Q: The target is a MaoC family dehydratase from Pseudomonadota, with this sequence: MADYYLEDFEPGHTYTSATHTISNEEALDFARRYDPQYFHLDPVAARDSVFGGLVLGGFQTAALAWALVLKTGMFDKSALAGIGLDELRWHKPVRPGDSLRCDFTLLDARVSRSHTDRGVARFRYEVKNQRDETVLSLIMIQMLRRRPGLVGA

The starting design is an 88-residue minibinder: SPADEADAEAIIAALMRGDPRNAVAIALQIVANNPDNLEAALERLKNVMAQASEAAKKGDEETQKNMEEVKKSVEERLRERGIDVSFN

The two are predicted to dock like this:
């Protein structure tokens, strides 16, 4: 029911995820492993930063964008591979306690000429916070299966 | 909660765009987002679906009908995963 194959997405149509509220624990865990800067790790020291307090690393927000979209379950049967991303921009700080969702819009899709059971889709992601502000945007490029029965007999 | 309100609004917005599949996806994602505490995830889902259902009552007949179909679809998908839930 919720599964989308390549042809189930409509060009120009915007889909949305449920929200995820960011815990302190998950923010610190990511920072310790992948982005160990004082304004991601130490809420007291972060007060003296240009952010005025603890903030998420931008790459964590990008990972969350991908997770928000995948956890819709819409790609569970169709996702084959992430190919790349374009035009990543960090627009606003994200903090522990923020609630994020991802709106994703199909820009275009094309069936593979060499493997007719799949194709490539490009989605514009816009990650929105609880104030409906875009905090991150990017174009995600991914390979998706076609719905069984649309490939040749 | 503000997250619950946002998810309920997203479900209704999807229905008003004529996209009940995205509405079902949003609802199911609430459970998937908290895999370590199913009880809490289901309580959140019940609250979100109640809010969405209340909002749908203010919509036209088609929106109300589609909201009922979304409830049944979510119940069916969760039952297939061994989760028994009912939305009022």
């Amino acid at each position: 029911m919720a599964d989308y194959y390549l042809e189930d997405f409509e060009p120009g149509h915007t889909y949305t995820s449920a929200t995820h509220t960011i815990s302190n624990e998950e923010a610190l865990d990511f920072a310790r492993r992948y982005d160990p800067q004082y304004f991601h790790l130490d809420p007291v020291a972060a007060r003296d930063s240009v952010f005025g307090g603890l903030v998420l690393g931008g790459f964590q927000t990008a990972a969350l964008a991908w997770a928000l979209v995948l956890k819709t379950g819409m790609f569970d049967k169709s996702a084959l591979a992430g190919i790349g991303l374009d035009e990543l921009r960090w627009h606003k700080p994200v903090r522990p306690g923020d609630s994020l969702r991802c709106d994703f819009t199909l820009l275009d899709a094309r069936v593979s000429r060499s493997h007719t059971d799949r194709g490539v889709a490009r989605f514009r992601y816009e990650v929105k916070n609880q104030r409906d502000e875009t905090v991150l945007s990017l174009i995600m490029i991914q390979m998706l299966r076609r719905r069984p029965g649309l490939v040749g007999a | 909660s503000p997250a619950d309100e946002a998810d309920a609004e997203a479900i209704i917005a999807a229905l008003m765009r004529g996209d009940p599949r995205n509405a079902v996806a949003i609802a199911l994602q609430i459970v998937a987002n908290n895999p370590d505490n199913l009880e809490a995830a289901l309580e959140r889902l019940k609250n979100v679906m109640a809010q969405a259902s209340e909002a749908a009552k203010k919509g036209d007949e088609e929106t109300q009908k589609n909201m009922e179909e979304v409830k049944k679809s979510v119940e069916e998908r969760l039952r297939e995963r061994g989760i028994d839930v009912s939305f009022n």

Where do they meet?

A: The site includes the target's N-terminal residues, a strand and loop stretch from H13 to T21, and a helix end around K71 and T72. The binder faces it mainly with helices 1 and 2 and the loop between them. Every structure and outcome here is a computational prediction, unconfirmed by experiment.

Q: What does Q29G/D60S do?

A: It is predicted to boost binding and becomes the running best. In helix 2, Q29 lies against target S17, A18, K71 and T72 and hydrogen-bonds to the A18 and L68 backbones. Glycine gives up nearly all of this, and binder R17 and N22 each lose a hydrogen bond, but binder A32 now meets target K71. Less bulk may let the helix settle differently. Loop position 60 makes no lasting target contact either way, though neither substitution is tested alone.

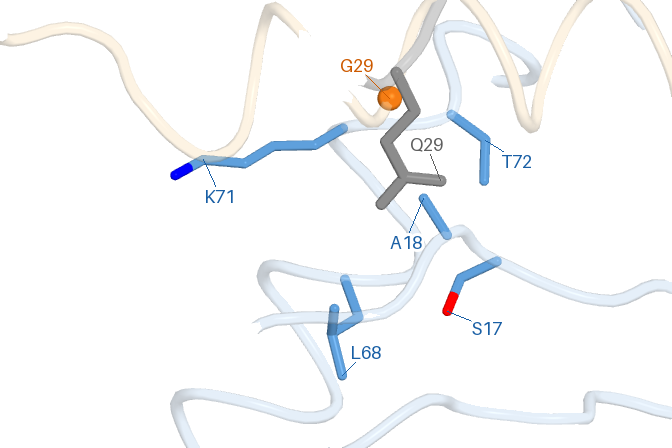
Q29G, with the old side chain in gray, the new in orange, and target S17, A18, L68, K71 and T72 in blue. These views use one predicted model apiece and draw its polar contacts as dashes; only those that persist from model to model count as bonds in the text.

Q: And R44L, in helix 3?

A: It is predicted to be neutral, so the running best stands. Arginine's hydrogen bond to target T19 disappears and leucine supplies nothing in its place, suggesting that the bond contributes little.

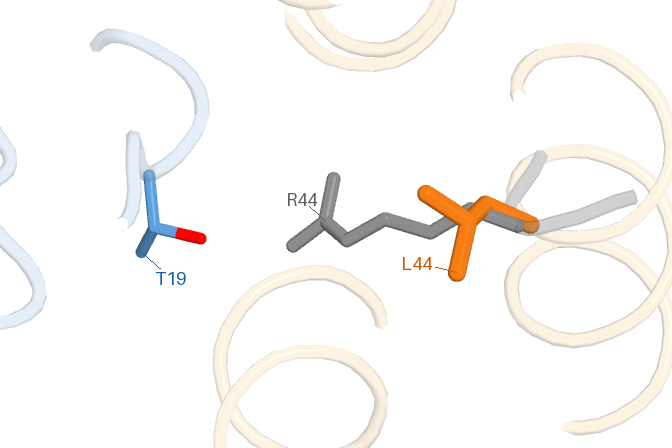
R44L beside target T19.

Q: How does R17V/I26Q fare?

A: This mutant ranks far lower and is dropped. Beforehand, R17 in helix 1 only grazes target H13 through T16, while I26 in helix 2 rests on target T16 and A18. The mutant cannot be placed reliably on the target. Making a hydrophobic contact polar is a plausible cause, but R17V may share the blame.

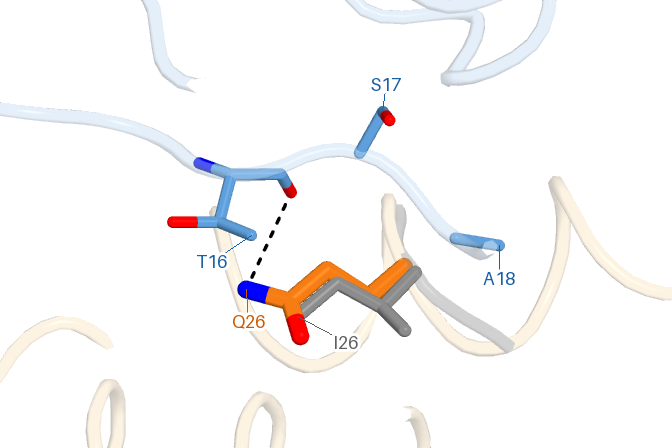
I26Q with target T16, S17 and A18.

Q: What about D7Y, in helix 1?

A: It is predicted to be severely damaging and is not kept. D7 sits against target A18 and T19, hydrogen-bonding to both the backbone and side chain of T19. With tyrosine, no dependable arrangement emerges. A bulky ring probably cannot reproduce the bonds of a short carboxylate.

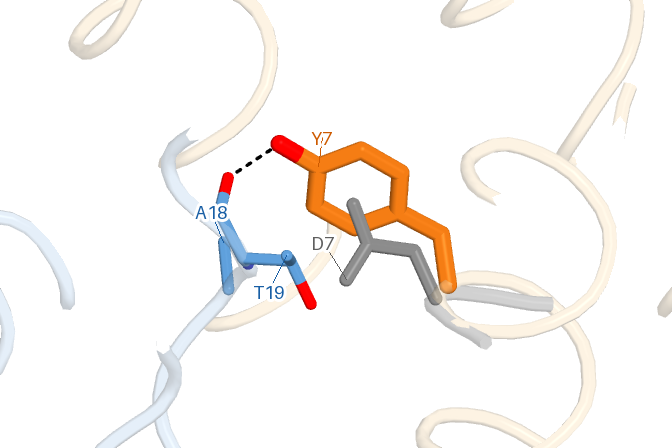
D7Y with target A18 and T19.

Q: What happens with A25G, in helix 2?

A: It ranks far higher and becomes the running best. Alanine presses on target T72 and M74, whereas glycine only brushes target A2, K71 and T72. Binder D19 gains packing against target H13, and binder R21 against target A2, while their respective hydrogen bonds to target Y4 and the M1 backbone vanish. Removing the methyl group may let neighbors seat better, although these exchanges do not clearly explain so large a gain.

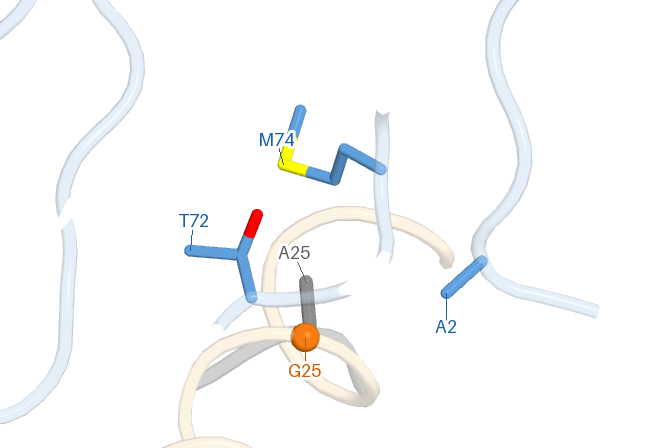
A25G with target A2, T72 and M74.

Q: How does A10G/L28H compare?

A: It is predicted to be tolerated, with no gain, and is not carried forward. Position 10 in helix 1 loses its faint touch on target T16. In helix 2, L28 merely skims target K71 and T72, while histidine bonds to the K71 backbone and leans on T72. Binder N22 and G29 also gain backbone hydrogen bonds, so extra contacts need not improve a design.

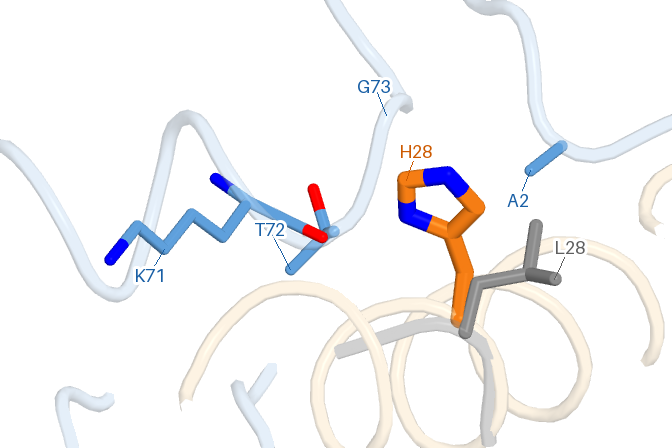
L28H with target A2, K71, T72 and G73.

Q: And D19S, in the loop between the first two helices?

A: It is predicted to diminish binding sharply, so D19 stays. Aspartate both touches and hydrogen-bonds to target H13, and with serine the binder's placement becomes uncertain. Being shorter and uncharged, serine may be unable to hold that histidine.

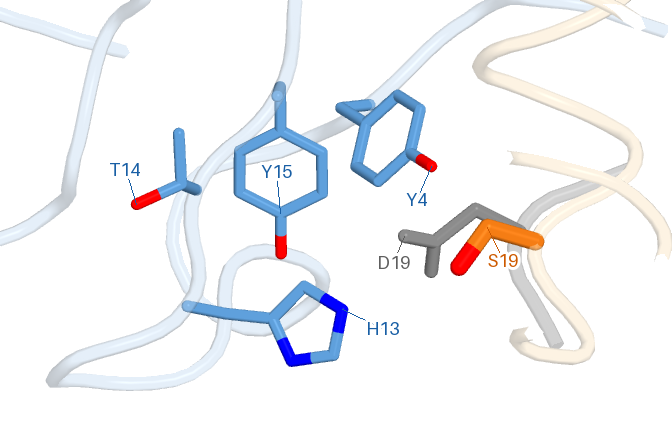
D19S laid onto the earlier design's pose, with target Y4, H13, T14 and Y15.

Q: What comes of A3V/R17K, both in helix 1?

A: The pair is predicted to be beneficial and joins the running best. A3 scarcely reaches target T19, T21 and S99, but the larger valine packs against T19. Lysine turns arginine's glancing contacts into a hydrogen bond with the target T14 backbone, and binder D19 shifts its packing from target H13 to Y15. Either substitution, or both, could account for the gain.

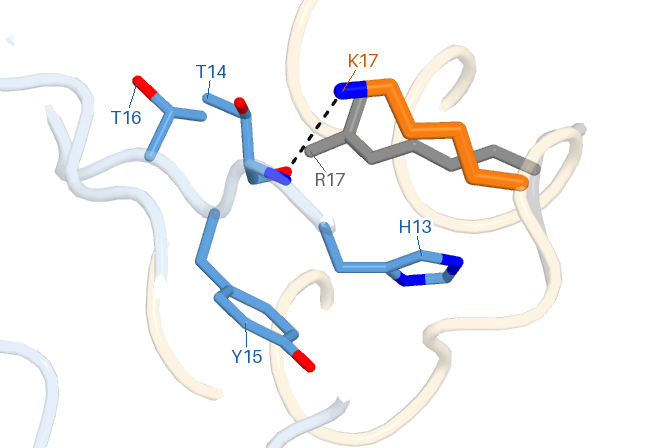
R17K with target H13, T14, Y15 and T16.

Q: What does D19T/R44K do?

A: It is predicted to be strongly deleterious and is discarded. In the running best, D19 bonds to target H13 and rests on Y15, while R44 hardly meets target T19. The mutant's contacts cannot be trusted. Given D19S and R44L, losing the aspartate is the likelier cause, though this pair does not isolate it.

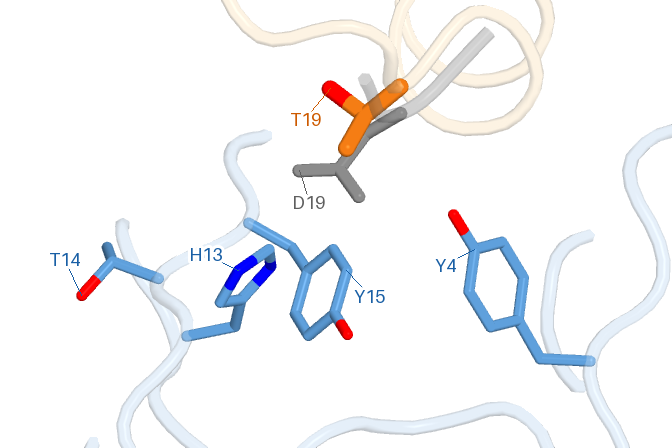
D19T laid onto the earlier design's pose, with target Y4, H13, T14 and Y15.

Q: And A55L, in helix 3?

A: It ranks about level, leaving the running best unchanged. Neither residue holds a contact with the target. Elsewhere, binder D19 gains packing on target H13 and binder N33 loses its bond to the target T19 backbone, with no evident net effect.

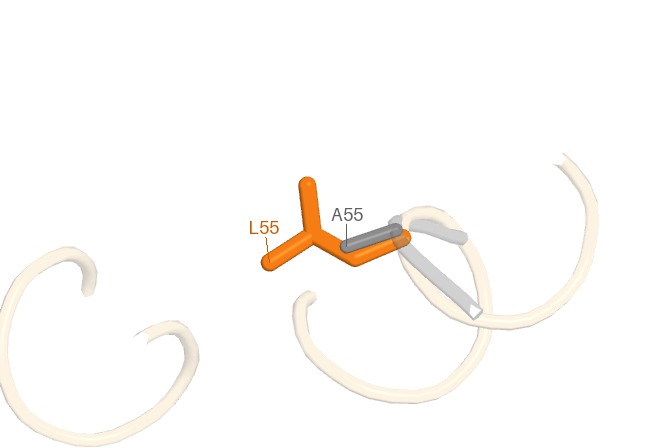
A55L, with no target residue near enough to draw.

Q: How about N22L/G29W, both in helix 2?

A: This mutant ranks far lower and is set aside. N22 nestles against target Y15 and M74, bonds to the target T16 backbone, and uses its own backbone to bond to target Y4. G29 lies just within reach of target A18 and K71. No reliable complex is predicted for the mutant. Leucine lacks asparagine's polar amide and tryptophan may crowd the interface, so either could be responsible.

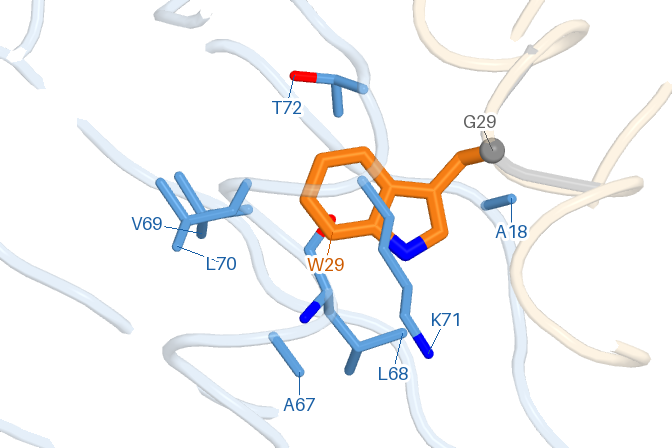
G29W laid onto the earlier design's pose, with target A18 and A67 through T72.

Q: What is the effect of A6S, in helix 1?

A: It is predicted to be neutral and is not adopted. Both side chains only graze target T19, so the added hydroxyl seems to find no partner there. Binder D19 picks up packing on target H13, while binder S73 loses it on target M1.

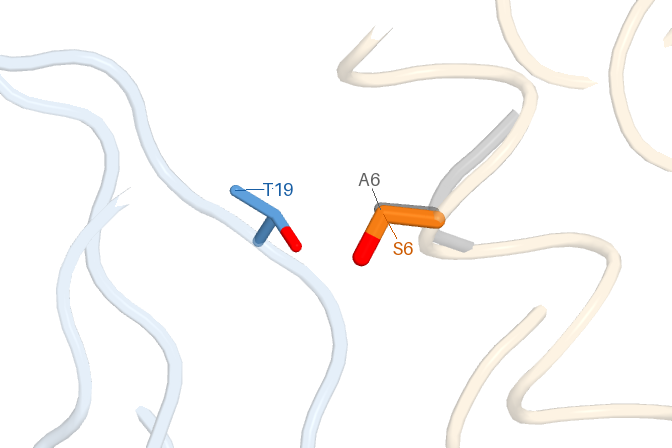
A6S beside target T19.

Q: And K17T/R21A?

A: It is predicted to diminish binding, and the running best holds. Threonine loses lysine's bond to the target T14 backbone and only brushes H13. In helix 2, R21 lies along target M1, A2, Y4 and D8, bonds to the D3 backbone and forms a salt bridge with D8, despite the like charge of target R147 nearby. Alanine keeps only the packing on A2 and Y4. Both losses may matter.

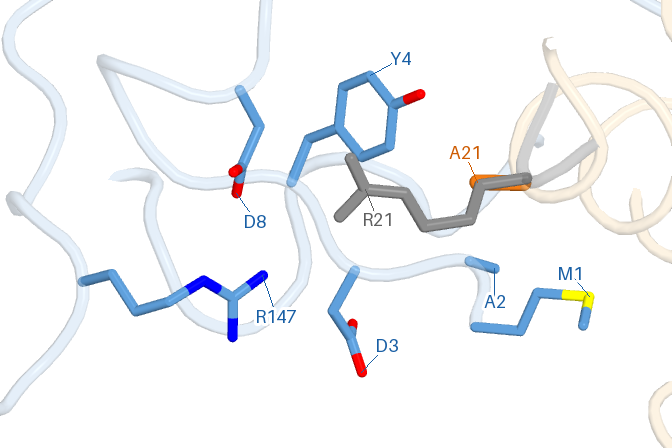
R21A with target M1, A2, D3, Y4, D8 and R147.

Q: Where does A10E land?

A: It ranks lower, so alanine stays. Glutamate packs against target T16, which alanine hardly reaches, so the contacts alone do not explain the decline. There may be a cost to bringing a charge against the target without a bonding partner.

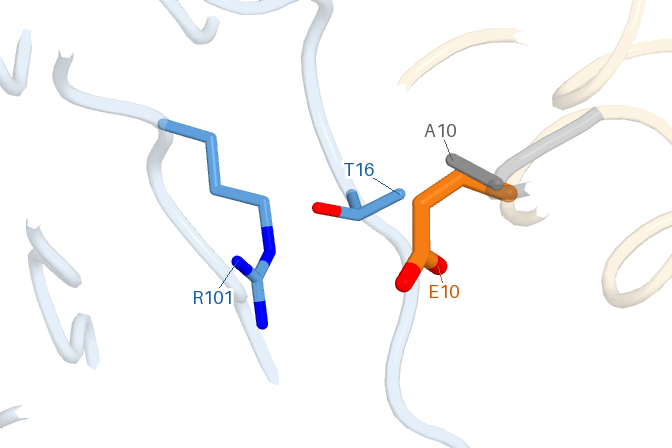
A10E with target T16 and R101.

Q: What does R21M do?

A: It is predicted to be damaging and is not kept. Methionine lies along target M1 through Y4 but loses the D8 salt bridge and the D3 backbone bond, and binder S73 leaves target M1. This suggests that a long nonpolar chain cannot stand in for arginine's charged tip.

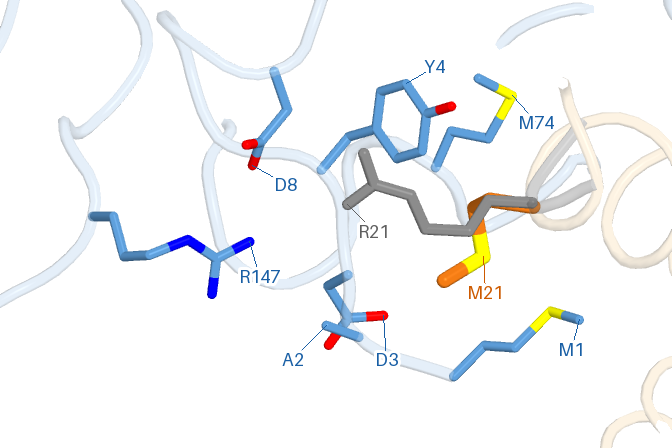
R21M with target M1, A2, D3, Y4, D8, M74 and R147.

Q: Which design is best overall?

A: The one carrying A3V/R17K/A25G/Q29G/D60S, which ranks far higher than the start and has a confidently predicted interface: SPVDEADAEAIIAALMKGDPRNAVGIALGIVANNPDNLEAALERLKNVMAQASEAAKKGSEETQKNMEEVKKSVEERLRERGIDVSFN

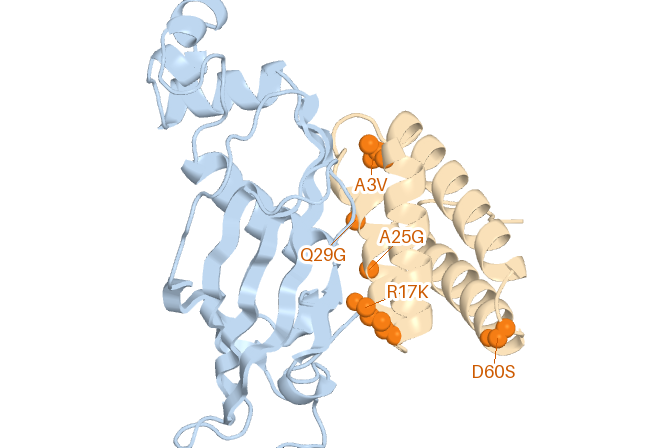
The final complex, with the target pale blue, the binder pale orange, and side chains that differ from the start as orange spheres.

Q: What does this target want from a binder?

A: The predictions favor three polar anchors on the binder: D7 bonding to target T19, D19 bonding to target H13, and R21 pairing with target D8. They also favor glycine at binder position 25, facing target T72. With less certainty, since the evidence comes from paired substitutions, they favor a binder with glycine at 29, an amide at 22, hydrophobic side chains at 3 and 26, and lysine at 17.

They disfavor a bulky ring at binder position 7, small hydroxyl side chains at 19, nonpolar replacements at 21, glutamate at 10 and possibly a large residue at 29. The single substitutions at 6, 44 and 55 make little predicted difference.